The binder, a 72-residue minibinder, covers a surface where helices meet loops on ribosomal RNA large subunit methyltransferase H from Candidatus Kaiserbacteria. Hydrophobic side chains lie there among charged and polar ones, and two binder helices rest across them. All structures and effects on binding described here are computed by a prediction model, not measured in a laboratory.

Target: MQLHFMFGGGRFDADAAALGSDYEKRLARTEKVTIQLITSKEKDAVRRRDDESAKMLKAISDDDFVIVFDERGMRYTSEKFAQILSRAEANSMRVICIVGGAYGINDAVRSRANVLIAFGDMIFPHDLARIMVLEQAYRARSIASGSKYHHAG

Starting binder: SSSSSSLLSEDVYEAMIEAIAVYLRRSASSGSSVSPRERNRTLIRLLRVYNDANDDPSKLPELEAMMAELRQ

In silico complex, binder last:
Amino acid sequence: MQLHFMFGGGRFDADAAALGSDYEKRLARTEKVTIQLITSKEKDAVRRRDDESAKMLKAISDDDFVIVFDERGMRYTSEKFAQILSRAEANSMRVICIVGGAYGINDAVRSRANVLIAFGDMIFPHDLARIMVLEQAYRARSIASGSKYHHAG
Amino acid sequence: SSSSSSLLSEDVYEAMIEAIAVYLRRSASSGSSVSPRERNRTLIRLLRVYNDANDDPSKLPELEAMMAELRQ
Repeated sequence: MQLHFMFGGGRFDADAAALGSDYEKRLARTEKVTIQLITSKEKDAVRRRDDESAKMLKAISDDDFVIVFDERGMRYTSEKFAQILSRAEANSMRVICIVGGAYGINDAVRSRANVLIAFGDMIFPHDLARIMVLEQAYRARSIASGSKYHHAG
Repeated sequence: SSSSSSLLSEDVYEAMIEAIAVYLRRSASSGSSVSPRERNRTLIRLLRVYNDANDDPSKLPELEAMMAELRQ
């Protein structure tokens, strides 16, 4: 399937970059994977959040299936997340996974989301959150692909 | 289950998430000497060991020890 990741803010911290690349490579073995960094020059927290959010929305097509990772979302098991991705694949949709920058995303992005997901009650550092999203996508696709491969054999 | 091949269980993942949350709360508290950069390095290393344990089950004791250390 097509998986597109939109990450608010700049590049990964050096310590995180290698691990993020490893998950991207793992996903790319079976999926069409792209990562887009959405940055802003705004210094004010609210203006930066809104500028990043507006740039994200501009890059989304009407046919995209949008998953936003945000503390206001629901908690999903890896199995439920795998089911969500498999349904999007069955409908030939590009899936966009969004993680906000340091100041999060705004309500316009939340309203565009087809699914809003939280890892838990804590706000995670955004480099950690980016890696966790990549890992969860890999786990979810491994769950789905493992089932398909076993049936094909 | 055929869908979960060599991946670590959901229980291990949930335990890792909880350990991270505990560590974040503690490292943000007064009395902590851990800088944000040091905190992030520790958490990135945890995720690396977690990733390795998905490929190599002999790494699971190391992951569990790290999670226990984060909770103390």

Each variant changes one binder residue in the current lead, the best design so far, and is compared with it.

## Variant 1: L24E

Leu24 sits in the binder's first helix. What does L24E do to the starting design?

Prediction: Binding is weaker. Leucine packs against target Pro125, whereas glutamate leans on Met122 instead. A charge is probably a poor substitute for hydrocarbon beside these nonpolar residues.

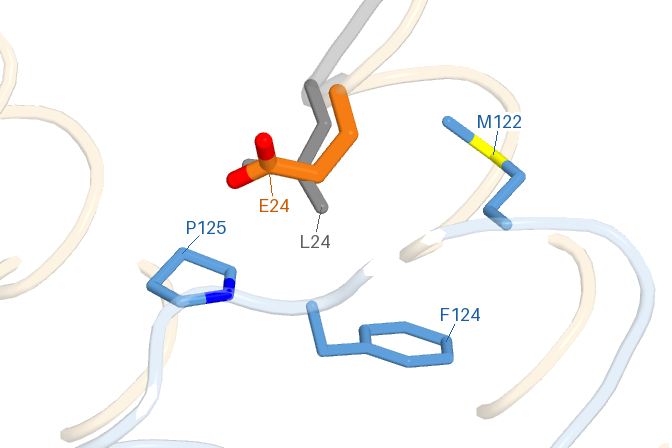
L24E near target Met122, Phe124 and Pro125, with the old side chain gray, the new one orange and target residues blue. Dashes in these pictures mark polar contacts in a single prediction; the description keeps to bonds found in a majority of the models.

## Variant 2: E10T

Earlier in that helix, can E10T replace a long acid with a short alcohol?

Prediction: The variant comes out behind. Glu10 packs against target Ser78 and hydrogen-bonds to it, backbone included. Threonine, apparently too short for those bonds, only grazes Glu79 and His150.

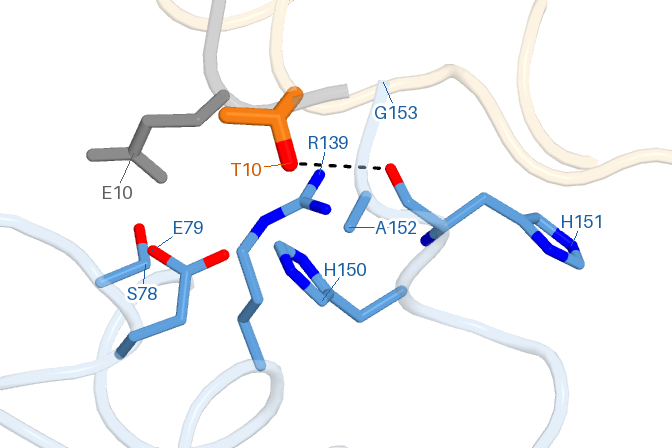
E10T with target Ser78, Glu79 and His150.

## Variant 3: L47A

What happens when L47A trims a leucine in the binder's second helix?

Prediction: Computed binding goes up. Leu47 packs against target Leu128 and Ile131, which alanine merely brushes. However, binder Tyr13, Leu24 and Leu43 gain packing on target Met132, Met122 and Pro125, respectively, suggesting that less bulk lets the helices settle better. This becomes the current lead.

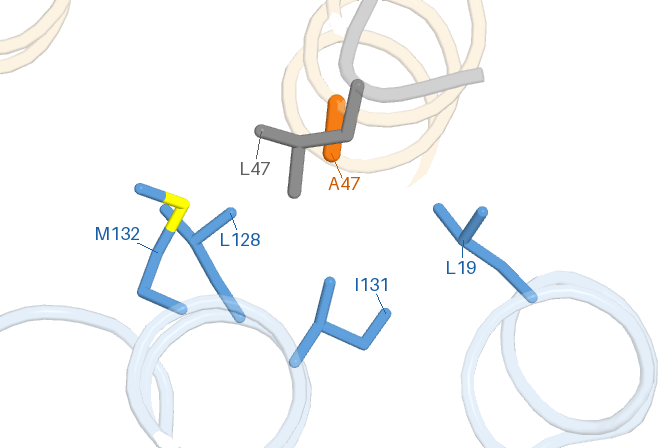
L47A with target Leu19, Leu128, Ile131 and Met132.

## Variant 4: M16R

How does M16R, which adds a positive charge to the first helix, fare?

Prediction: The change is severely damaging. Met16 rests against target Met132, but with arginine the model cannot place the binder reliably. Burying a charge against methionine is a plausible cause.

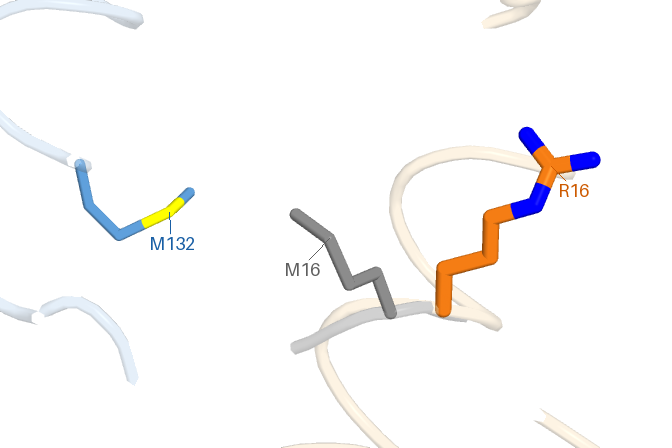
M16R overlaid on the earlier design's pose, beside target Met132.

## Variant 5: A21E

Is there room on the first helix for the longer, acidic side chain of A21E?

Prediction: The calculation favors it. Ala21 packs only on target Met122. Glutamate extends along Gly120, Met122 and Phe124 and hydrogen-bonds to the backbone of Asp121 and Met122, which seems to outweigh the nearby negative charge of Asp121. The change joins L47A in the current lead.

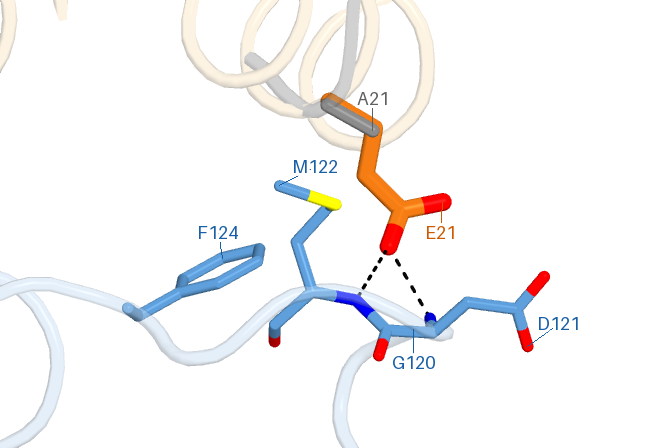
A21E with target Gly120, Asp121, Met122 and Phe124.

## Variant 6: I20M

Next door, I20M exchanges one hydrophobic residue for another. Does shape matter?

Prediction: Computed binding goes down. Ile20 packs against target Phe124, Leu128 and Met132, and methionine loses Met132 while neighboring contacts rearrange. The stiffer, branched isoleucine may fit this patch more snugly.

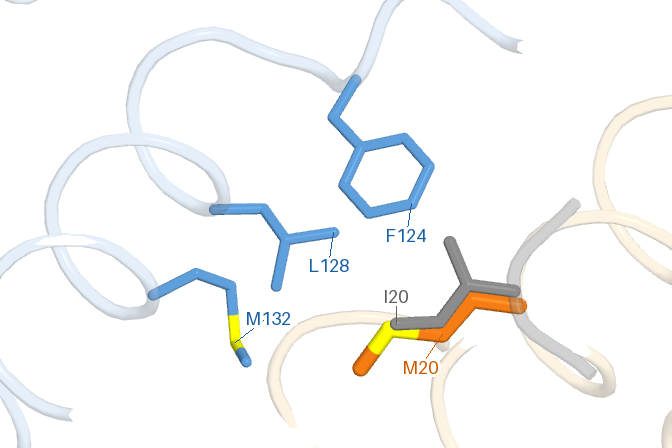
I20M with target Phe124, Leu128 and Met132.

## Variant 7: N51Y

What follows when N51Y puts an aromatic ring on the second helix?

Prediction: The variant is disfavored. Asn51 packs on target Leu19 and Tyr23 and hydrogen-bonds to Asp22, Tyr23 and Arg26. Tyrosine adds packing on Ile131 and Glu135 but gives up those bonds, evidently a poor trade.

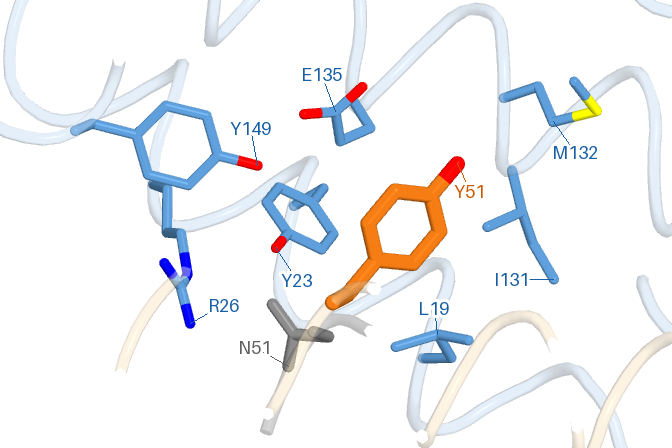
N51Y with target Leu19, Tyr23, Arg26, Ile131 and Glu135.

## Variant 8: Y13T

Y13T removes a ring from the first helix but keeps a hydroxyl. How does it compare?

Prediction: Binding weakens. Tyr13 lies against target Met132 and Gln136. Threonine trades that packing for a hydrogen bond to Arg139, which probably cannot replace the ring's broad surface.

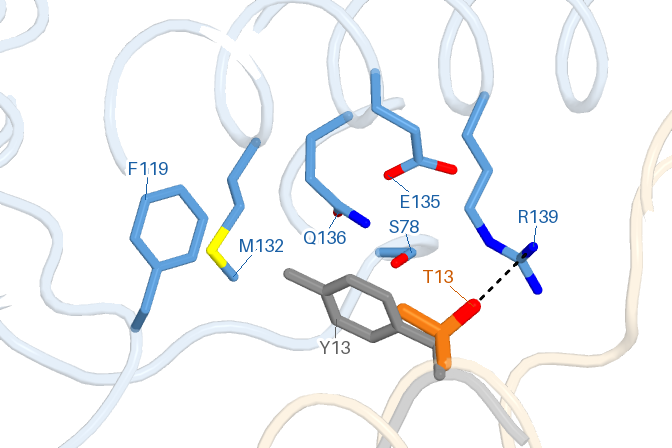
Y13T with target Met132, Gln136 and Arg139.

## Variant 9: L43A

What does L43A, shortening a second-helix leucine, do?

Prediction: The variant comes out far behind. Leu43 spans target Pro125 and Leu128, while alanine reaches only Leu128. Binder Ile17 and Ile20 also lose packing, so this leucine may brace the wider hydrophobic interface.

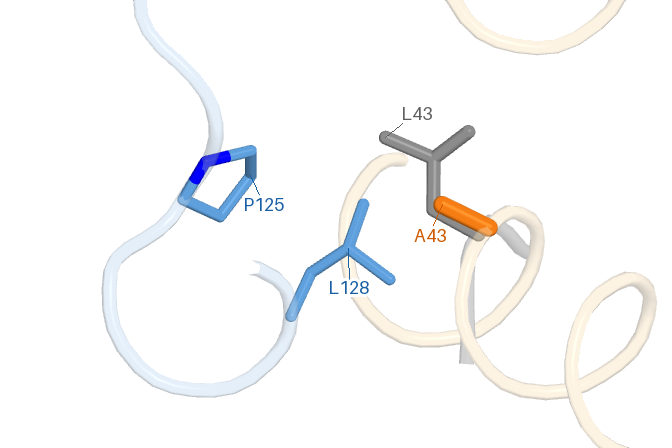
L43A with target Pro125 and Leu128.

## Variant 10: A47G

A47G takes away the remaining methyl at position 47. What is the effect?

Prediction: Computed binding falls sharply. Alanine lightly touches target Leu19, Leu128 and Ile131, and glycine just skims Leu19 and Tyr23. Binder Tyr13, Ile17 and Ile20 each lose packing. Glycine may destabilize the helix or leave a gap, making alanine the best size tried.

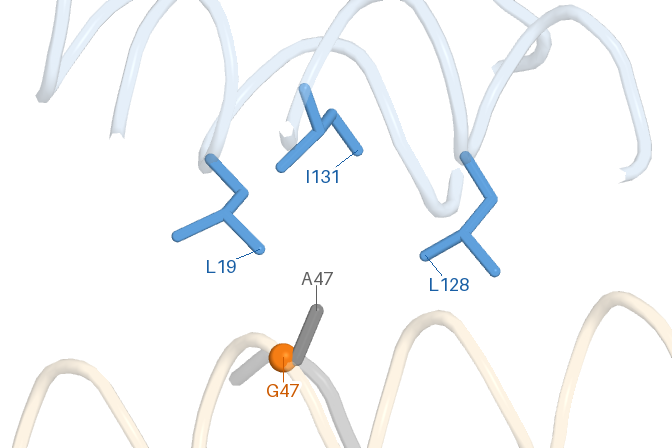
A47G with target Leu19, Leu128 and Ile131.

## Variant 11: R41V

How much does it matter when R41V removes a charge from the second helix?

Prediction: The change is tolerated, with little difference. Arg41 forms a salt bridge with target Asp15, and valine finds no lasting contact. The bridge may be exposed to water and so worth little. Arginine stays.

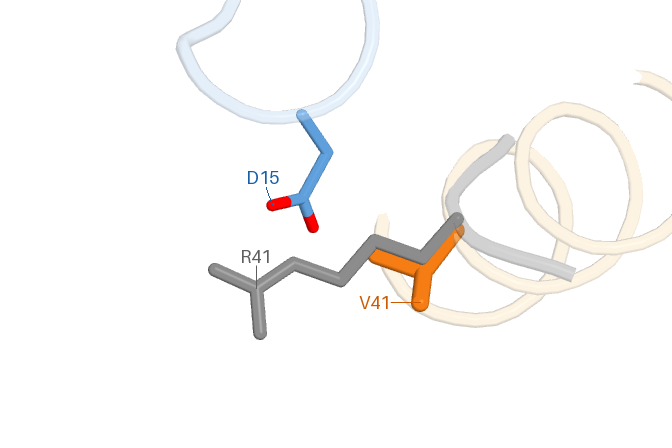
R41V with target Asp15.

## Variant 12: Y50F

What does the second helix gain or lose when Y50F deletes a hydroxyl?

Prediction: Binding is essentially unchanged. Both rings pack on target Glu135, and only tyrosine hydrogen-bonds to Arg139, so that bond appears dispensable. The current lead keeps Tyr50.

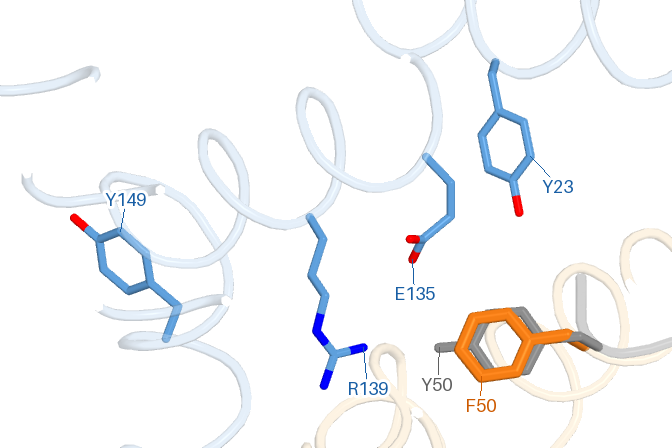
Y50F with target Glu135 and Arg139.

## Variant 13: E21R

With target Asp121 nearby, how does the charge reversal E21R play out?

Prediction: The calculation strongly disfavors it. Glu21 bonds to the backbone of the target loop, whereas the arginine variant yields no trustworthy arrangement. Backbone NH groups there probably suit an acceptor, which arginine's side chain is not, and its bulk may crowd the loop.

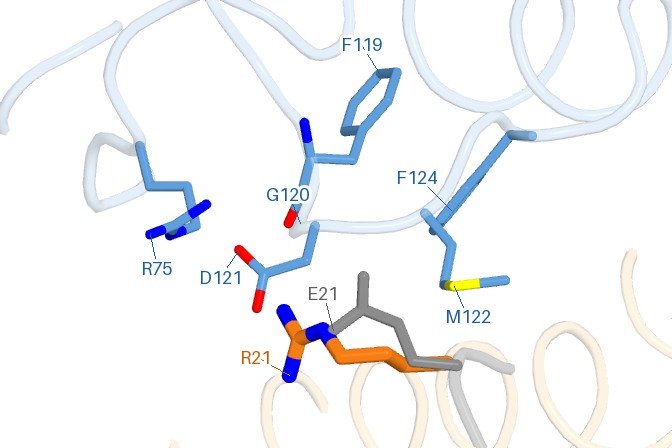
E21R overlaid on the earlier design's pose, with target Gly120, Asp121, Met122 and Phe124.

## Variant 14: N40S

Does the smaller polar residue of N40S make a difference in the second helix?

Prediction: The two designs come out about level. Asparagine and serine both pack against target Pro125. Binder Leu8 and Asn51 lose hydrogen bonds to target Arg139 and Arg26 without evident cost. Asn40 is retained.

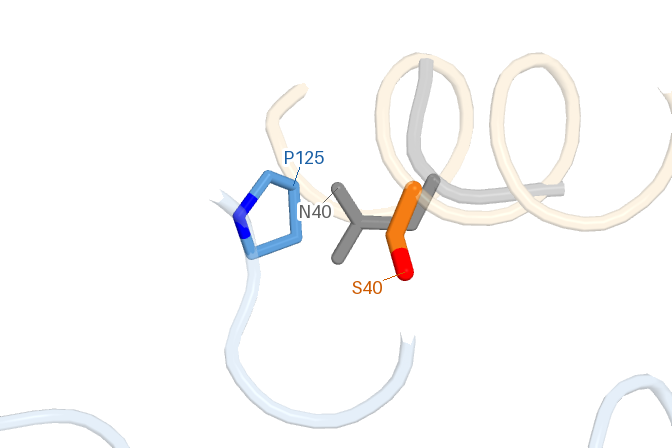
N40S with target Pro125.

## Variant 15: S5D

What does S5D bring to the binder's N-terminal loop?

Prediction: Computed binding hardly moves. Ser5 has no persistent partner, while aspartate packs on target Lys148 and hydrogen-bonds to its backbone. Ordering a flexible tail may cost what the contact earns. The change is not kept.

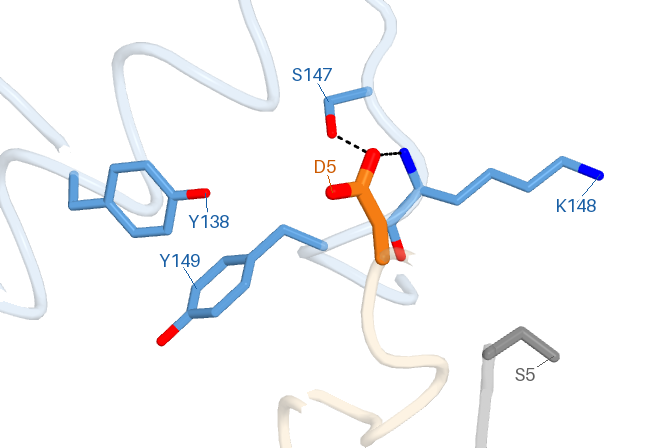
S5D near target Lys148, with the old binder overlaid on the new pose.

## Variant 16: N51R

Back at position 51, how does the long, basic side chain of N51R compare with asparagine?

Prediction: Binding is stronger. Arginine keeps the packing on target Leu19 and Tyr23, adds Arg26, and replaces asparagine's hydrogen bonds with a salt bridge to Asp22. That pairing, which tyrosine cannot offer, seems to outweigh repulsion from Arg26. The change is kept.

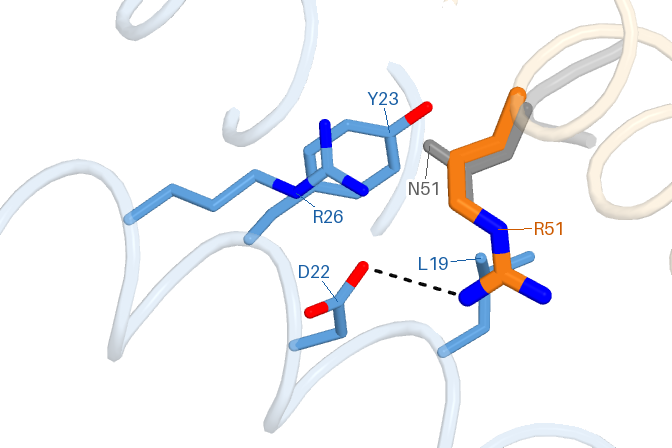
N51R with target Leu19, Asp22, Tyr23 and Arg26.

## What the target wants

The best design overall carries L47A, A21E and N51R. Its modelled interface is confident, and its predicted binding is far stronger than at the start.

Final binder: SSSSSSLLSEDVYEAMIEAIEVYLRRSASSGSSVSPRERNRTLIRLARVYRDANDDPSKLPELEAMMAELRQ

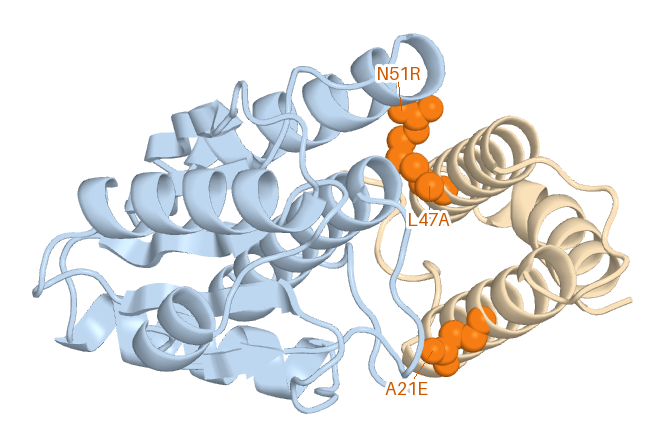
The final complex, with the target pale blue, the binder pale orange and side chains differing from the start as orange spheres.

The predictions favor a closely fitted hydrophobic center over target Met122, Phe124, Pro125, Leu128 and Met132. On the binder, that means a ring at 13, methionine at 16, isoleucine at 20 and leucines at 24 and 43. Position 47 does best with alanine, ahead of both leucine and glycine.

Around this center, they favor long polar side chains on the binder: Glu10 reaching target Ser78, Glu21 bonding to the backbone of target Asp121 and Met122, and Arg51 pairing with target Asp22. Binder positions 5, 40, 41 and 50 tolerate the changes tried. The calculations argue against arginine at 16 or 21, glutamate at 24, methionine at 20, tyrosine at 51, glycine at 47, and shortening the side chains at 10, 13 or 43.